# Substitutions in a nanobody against a Streptomyces lipoprotein

The starting design is a nanobody (VHH) that sits against strands and loops of a Streptomyces lipoprotein, using all three CDR loops and part of its framework. All structures and binding effects here are computed, not measured.

Target: MTAACAALLVATSGSAQAASWDFKNIQQNETLNEGPVIGSAKWTDAGDKLTVCDKRADGKSVAVYVVNRHGHKVLLKVRALSKGKCASGTKDLDENKTYEWWVSHGNDGDDLIKISKP

Starting nanobody: DVQLVESGGGVVQPGGSLRLSCVASGYTLSNSVVGWYRQAPGKEREKVAHITHENIPIYADSAKGRFTISRDESKNTVYLQMNSLRPEDTAAYYCRAFITERQRYYWGQGTLVTVSS

Modelled complex:
């Protein structure tokens, strides 16, 4: 317990997470590389989890959502409400299918940020 | 390499129509998400519309009911049909496409639309 306690606390908190993708700096008008950073998002294989964080105090929330490529149906949408807040959601996605990942920020128009399998 | 070239811009009176074309070379657009954006002088660039790889159109509020986005796969071209044009539609119009192999967008050089009496 004593030796395991110290090693466990450091090792488990320092262990790498198996994220399929991780966008640490999503910019407003992402495809233009001209806007401020509005948030971050990552998809973690373990637990099939989408985590979204809001990084800007602009009165707008940041959401990321995943759609299937056929029919453009939203399968999961996660919204972080304000700067410094994060939110998470889970969805069992088919590991053999390709999905689209989109960001929404106020009325700025949604942008596609990634096309990938989970 | 991938190039996108817009055409069809010009000067038109209020209430008029224009059809913009975005032709791709070096890449086949049939499976790409393609969009139209515009930037008026002194304004931020804004999305007008995009079309999914299944040809499902999605429009910004400013474009709904007046503009139509479409794809002609045989010509590797995406169109923006703009009807009932207003002076506030005056802008440079840009197409862009998401290239999956590079996980990024490519932009065209733009075509100018001027709506004035």
């Amino acid at each position: 317990m004593t030796a395991a306690c110290a090693a466990l606390l450091v090792a488990t908190s320092g262990s790498a997470q198996a994220a399929s993708w991780d966008f640490k700096n999503i910019q407003q008008n992402e495809t233009l590389n001209e806007g401020p950073v509005i948030g971050s998002a990552k998809w973690t294989d373990a637990g099939d989890k989408l985590t979204v964080c809001d990084k800007r105090a602009d009165g707008k929330s940041v959401a990321v959502y995943v759609v299937n490529r056929h029919g453009h149906k939203v399968l999961l949408k996660v919204r972080a409400l304000s700067k410094g807040k994060c939110a998470s959601g889970t969805k069992d996605l088919d590991e053999n299918k390709t999905y689209e990942w989109w960001v929404s920020h106020g009325n700025d128009g949604d942008d596609l940020i990634k096309i990938s399998k989970p | 390499d991938v190039q996108l070239v817009e055409s069809g811009g010009g000067v038109v009176q209020p209430g008029g129509s224009l059809r913009l074309s975005c032709v791709a070379s070096g890449y086949t657009l049939s499976n790409s998400v393609v969009g139209w954006y515009r930037q008026a002088p002194g304004k931020e660039r804004e999305k007008v519309a995009h079309i999914t790889h299944e040809n499902i159109p999605i429009y910004a509020d400013s474009a709904k009911g007046r503009f139509t986005i479409s794809r002609d796969e045989s010509k590797n071209t995406v169109y923006l049909q703009m009807n009932s044009l207003r002076p506030e539609d005056t802008a440079a119009y840009y197409c862009r496409a998401f290239i999956t192999e590079r996980q990024r967008y490519y932009w065209g050089q733009g075509t100018l639309v001027t709506v004035s009496s």

Numbering is sequential along each chain rather than by an antibody scheme, and residues belong to the nanobody unless marked as the target's. Val33, His50, Phe98 and Tyr105 cover a largely hydrophobic strand surface that includes target Trp102, Leu112 and Ile115. CDR2 meets the target loop from Arg69 to His72, while framework Trp107 rests on target Thr31 and Leu32.

## 1. Tyr105His

What does Tyr105His in CDR3 do?

Prediction: It is predicted to be harmless, with no gain, so the starting design remains the working design. Histidine keeps the packing against target Thr31 and Leu112 and the hydrogen bond to the latter's backbone, suggesting that another polar ring can serve here.

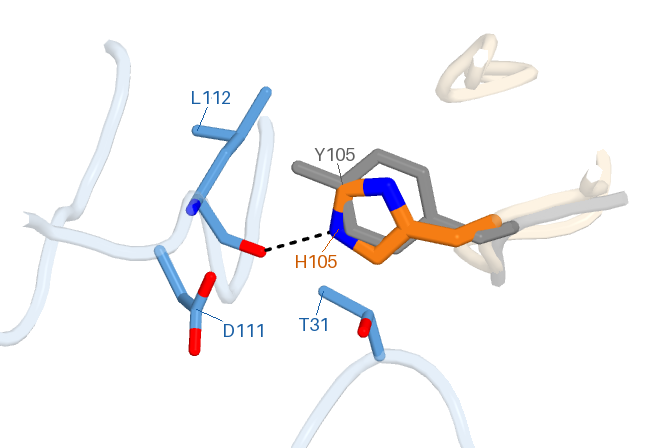
Tyr105His is shown with the old side chain gray, the new one orange, and target Thr31, Asp111 and Leu112 blue. Only one of the repeated predictions is pictured each time, with dashes for its possible hydrogen bonds; the text follows the consensus of the predictions, so the two can differ.

## 2. Arg96Gly and Thr100Asp

How do Arg96Gly and Thr100Asp in CDR3 fare together?

Prediction: The pair is predicted to stabilize the complex and enters the working design. Gly96 gives up arginine's contacts with target Thr31 and Asp111. Asp100 still touches target Ile115 and adds a salt bridge to target Arg69, which loses a hydrogen bond with His53. The new charge pair may outweigh the losses, but neither substitution is tested alone.

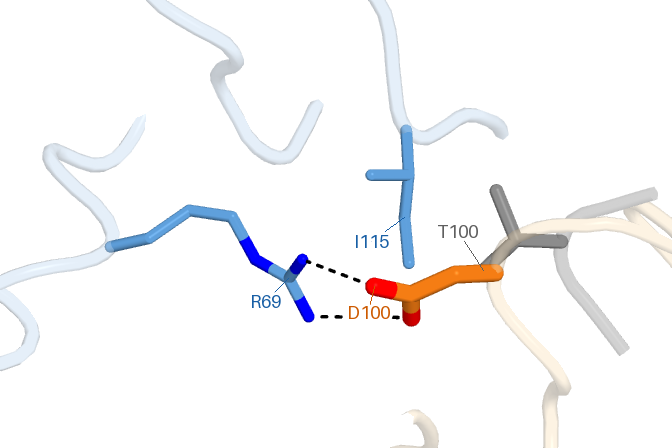
Thr100Asp appears with target Arg69 and Ile115.

## 3. Ile58Gln and Gln103Asn

What follows from Ile58Gln in CDR2 with Gln103Asn in CDR3?

Prediction: A large loss is predicted. Polar Gln58 leaves target His72 and only grazes target Asp110. The shorter Asn103 keeps its hydrogen bond to the backbone of target Ile115 but no longer packs against that residue. New hydrogen bonds elsewhere apparently cannot replace the lost packing.

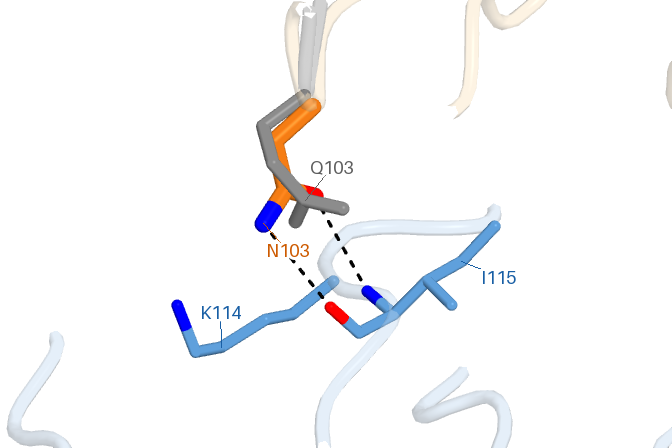
Gln103Asn is drawn beside target Lys114 and Ile115.

## 4. His53Asp and Glu54His

How does the complex respond to His53Asp and Glu54His in CDR2?

Prediction: This mutant is predicted to bind far worse. In the working design, His53 lies against target Arg69, and Glu54 hydrogen-bonds to target His70 and the backbone of target Gly71. The mutant cannot be placed reliably on the target, so the fate of these contacts is unknown.

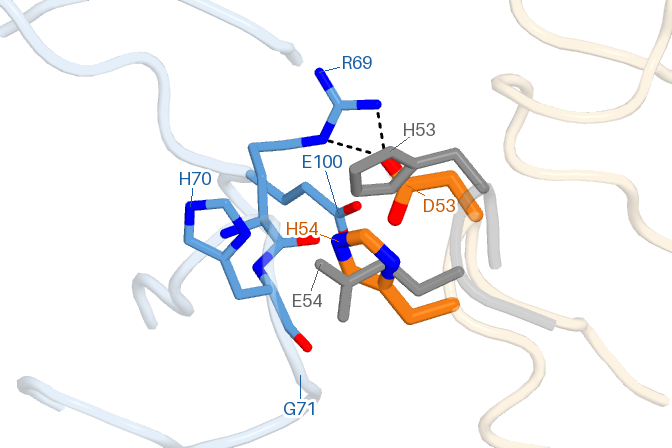
His53Asp and Glu54His are shown with target Arg69, His70, Gly71 and Glu100.

## 5. Thr52Arg

Does Thr52Arg in CDR2 change binding?

Prediction: It is predicted to be harmful. Threonine touches target His72, whereas the long, positive arginine reaches target Val67 and Trp102, forms a salt bridge with target Glu100 and hydrogen-bonds to the target backbone at Asn68 and Gly71. The nanobody shifts, however, and Glu54 loses its hydrogen bonds to target His70 and Gly71, which may cancel the benefit.

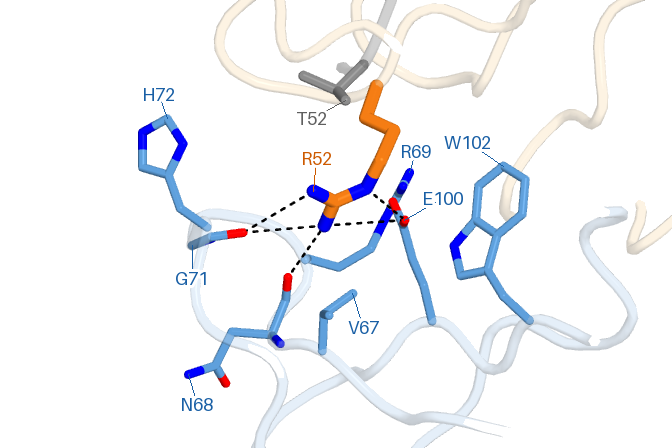
Thr52Arg appears among target residues including Val67, Gly71, His72, Glu100 and Trp102.

## 6. His53Asp and Tyr105His

What happens when His53Asp in CDR2 accompanies Tyr105His in CDR3?

Prediction: Together they are predicted to destabilize the complex greatly. Beforehand, His53 touches target Arg69 and Tyr105 touches target Thr31; afterward, no dependable arrangement emerges. Suspicion falls on Asp53, since Tyr105His alone appears harmless, although that comparison uses the starting design.

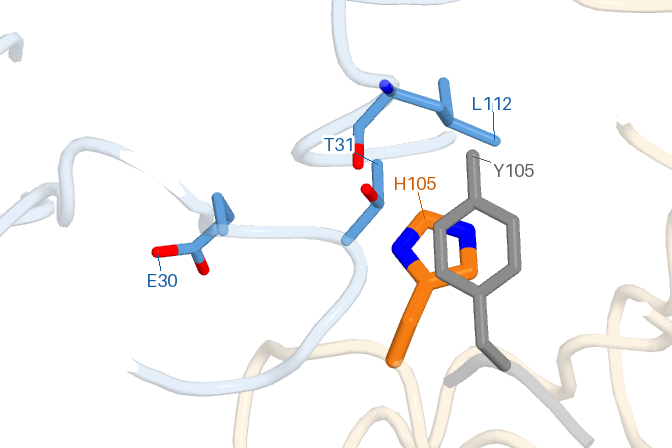
Tyr105His is drawn with target Glu30, Thr31 and Leu112.

## 7. Ile58Phe

What is the effect of Ile58Phe in CDR2?

Prediction: The mutant is predicted to bind worse. The larger aromatic side chain rests on target His72 just as isoleucine does, and His53 regains a hydrogen bond to target Arg69. These contacts do not explain the loss.

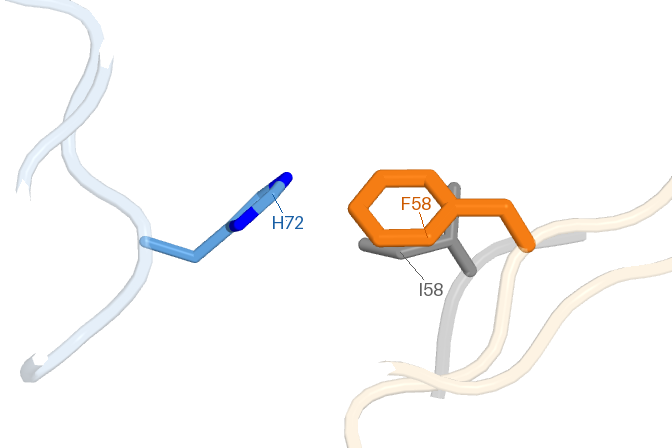
Ile58Phe is shown next to target His72.

## 8. Glu101Asp

Does Glu101Asp, which shortens an acidic CDR3 side chain, matter?

Prediction: It is predicted to be helpful and joins the working design. Neither residue makes lasting contact with the target, and Gln103 loses its packing against target Ile115, so the contacts offer no reason for the gain.

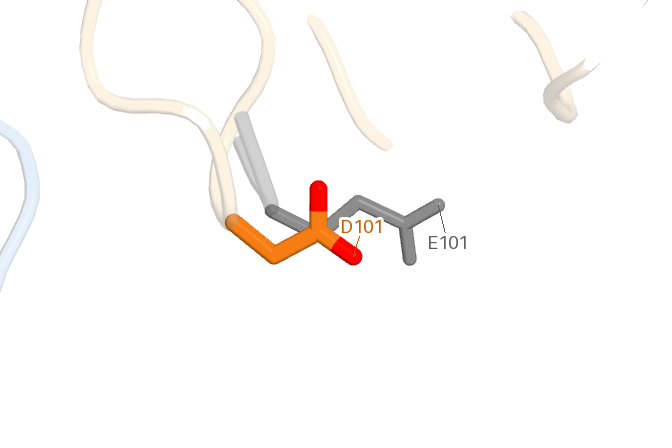
Glu101Asp appears with no target residue near enough to draw.

## 9. His50Lys and Tyr105Leu

How does a mutant with His50Lys in CDR2 and Tyr105Leu in CDR3 compare?

Prediction: It is predicted to bind far worse, and its placement is uncertain. In the working design, His50 lies on target Trp102, while Tyr105 touches target Thr31 and Leu112 and hydrogen-bonds to the latter's backbone. Both rings are removed, and leucine's side chain cannot hydrogen-bond, so either substitution could be responsible.

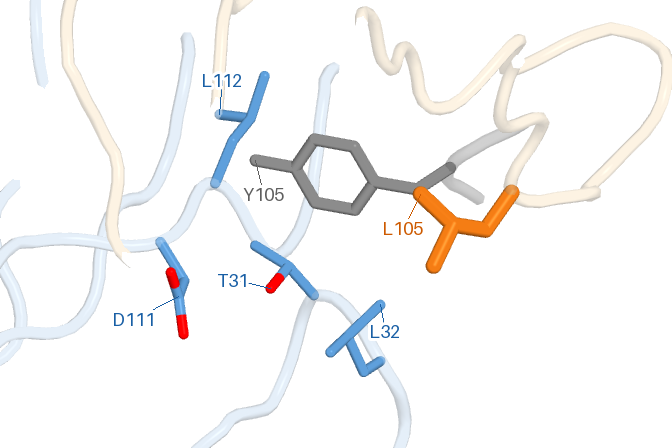
Tyr105Leu is laid onto the earlier design's pose, with target Thr31, Leu32, Asp111 and Leu112.

## 10. Ile56Leu and Ile58Phe

What do Ile56Leu and Ile58Phe do together in CDR2?

Prediction: The result is a large predicted loss. Both positions stay hydrophobic and keep their respective partners, target Gly71 and His72. Asp100 stops packing against target Ile115, but that hardly explains so large an effect.

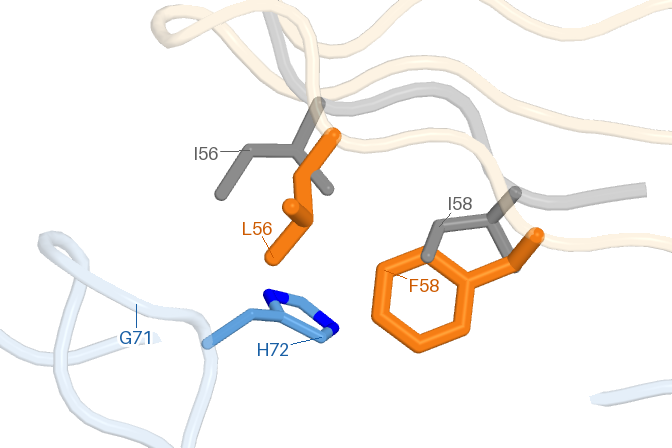
Ile56Leu and Ile58Phe are drawn with target Gly71 and His72.

## 11. Thr52Arg and Ile58Phe

What comes of combining Thr52Arg and Ile58Phe in CDR2?

Prediction: The mutant is predicted to bind better and becomes the working design. Both positions leave target His72 as the nanobody shifts. Arg52 forms a salt bridge with target Glu100, lies against target Trp102 and hydrogen-bonds to the backbone of target Gly71, while Phe58 settles on target Gly109. Some packing is lost elsewhere, but framework Glu44 gains a hydrogen bond to target Gln28 and a salt bridge to target Arg56.

Each substitution alone, tested before Glu101Asp, is predicted to be harmful. Together they may support a placement that neither reaches separately.

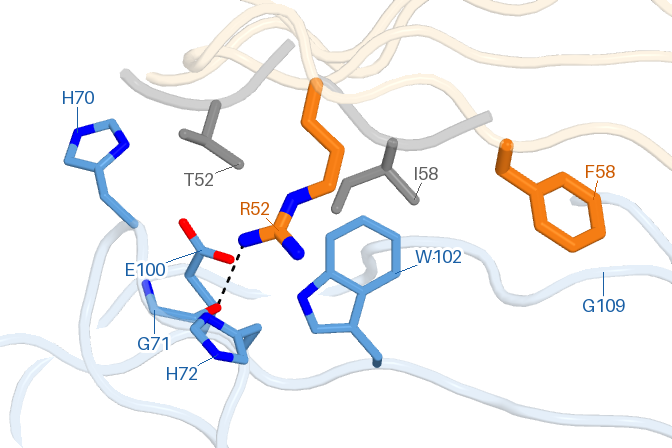
Thr52Arg and Ile58Phe appear with target His70, Gly71, His72, Glu100, Trp102 and Gly109.

## 12. Tyr105Phe

How does Tyr105Phe in CDR3 affect the complex?

Prediction: It is predicted to be very harmful. Tyr105 packs against target Glu30 and Leu112 and hydrogen-bonds to the latter's backbone. Phenylalanine lacks only the hydroxyl, which suggests that this bond matters, though the mutant yields no trustworthy structure to confirm it.

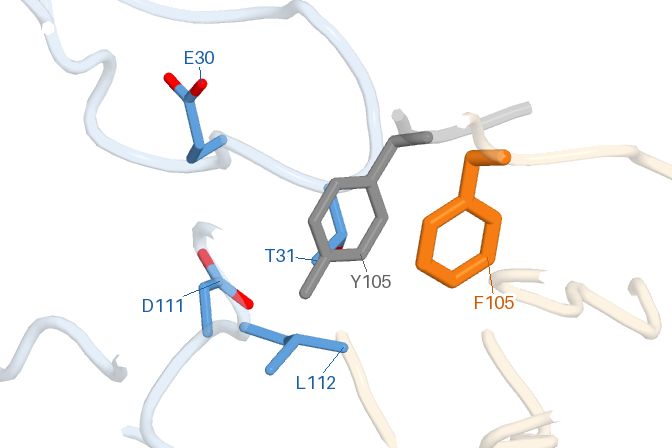
Tyr105Phe is shown with target Glu30, Thr31, Asp111 and Leu112.

## 13. Tyr105Asn

What about Tyr105Asn at the same position?

Prediction: Asparagine is predicted to destabilize the complex. It hydrogen-bonds to the backbone of target Glu30 instead of target Leu112 and loses tyrosine's packing against both. Polarity without a ring seems insufficient, whereas histidine in mutant 1 offers both.

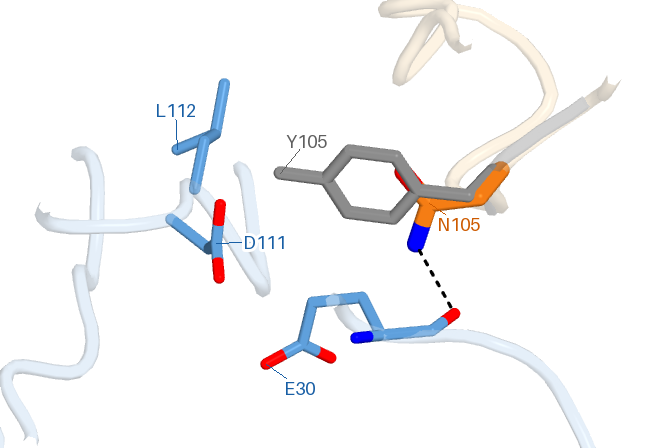
Tyr105Asn is drawn with target Glu30, Asp111 and Leu112.

## 14. Glu54Gly and Tyr106Ile

Where do Glu54Gly in CDR2 and Tyr106Ile in CDR3 lead?

Prediction: They bring a large predicted loss. Gly54 gives up the hydrogen bond and packing with target His70 and merely brushes target His72. Glu44 also loses its links to target Gln28 and Arg56. Position 106 has no persistent target contact before or after, so Glu54Gly is the likelier cause, though it is not isolated.

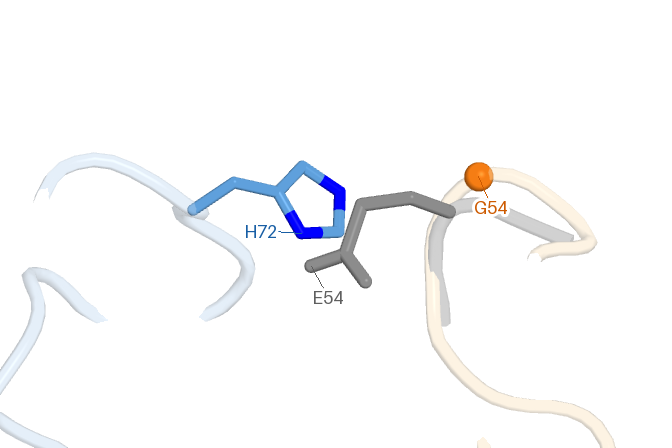
Glu54Gly appears near target His72, with the old binder laid onto the new pose.

## 15. Phe98Met

What does Phe98Met in CDR3 do to binding?

Prediction: The mutant is predicted to bind far worse. Phe98 covers target Leu112, Ile113 and Ile115, and with methionine no reliable complex is found. A flexible chain may fill this hydrophobic patch less well than a broad, rigid ring.

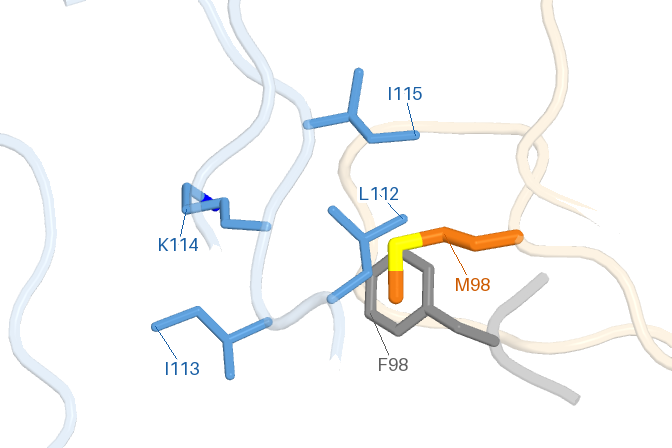
Phe98Met is shown with target Leu112, Ile113, Lys114 and Ile115.

## 16. Arg52Thr and His53Gln

How do Arg52Thr and His53Gln in CDR2 fare?

Prediction: The pair is predicted to destabilize the complex strongly. Thr52 returns to target His72, giving up arginine's contacts with target Gly71, Glu100 and Trp102, and position 53 moves from target His70 to Arg69. The nanobody shifts, and Glu44 loses its partners. This fits the idea that Phe58 depends on Arg52, although Gln53 may contribute.

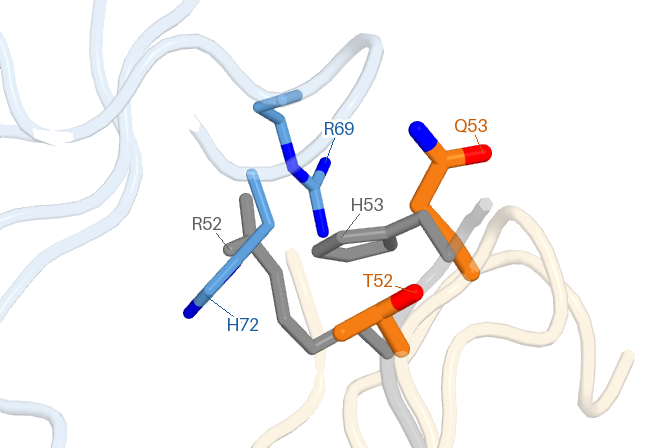
Arg52Thr and His53Gln appear with target Arg69 and His72, with the old binder laid onto the new pose.

## The final design

Mutant 11 is the best overall and is predicted to bind far better than the starting design. It carries Thr52Arg, Ile58Phe, Arg96Gly, Thr100Asp and Glu101Asp.

Final nanobody: DVQLVESGGGVVQPGGSLRLSCVASGYTLSNSVVGWYRQAPGKEREKVAHIRHENIPFYADSAKGRFTISRDESKNTVYLQMNSLRPEDTAAYYCGAFIDDRQRYYWGQGTLVTVSS

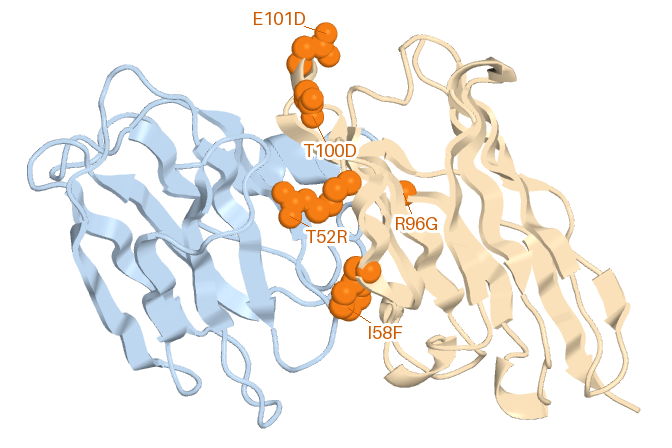
The final complex shows the target in pale blue, the binder in pale orange, and side chains that differ from the start as orange spheres.

## What this target wants from a binder

On the target's strands, the predictions favor an aromatic ring at 98 and a ring that can also hydrogen-bond at 105. Around them, they favor charged side chains with complementary partners: Arg52 with target Glu100, Glu54 with target His70, Asp100 with target Arg69, and Glu44 with target Arg56. Arg52 and Phe58 are favored as a pair, and Asp101 is preferred for no evident structural reason.

The predictions argue against Arg52 or Phe58 alone, methionine at 98, and a residue at 105 that lacks either the ring or the polar group. Every mutant altering His50, His53 or Glu54 is also a large predicted loss, though each includes a second substitution that may share the blame.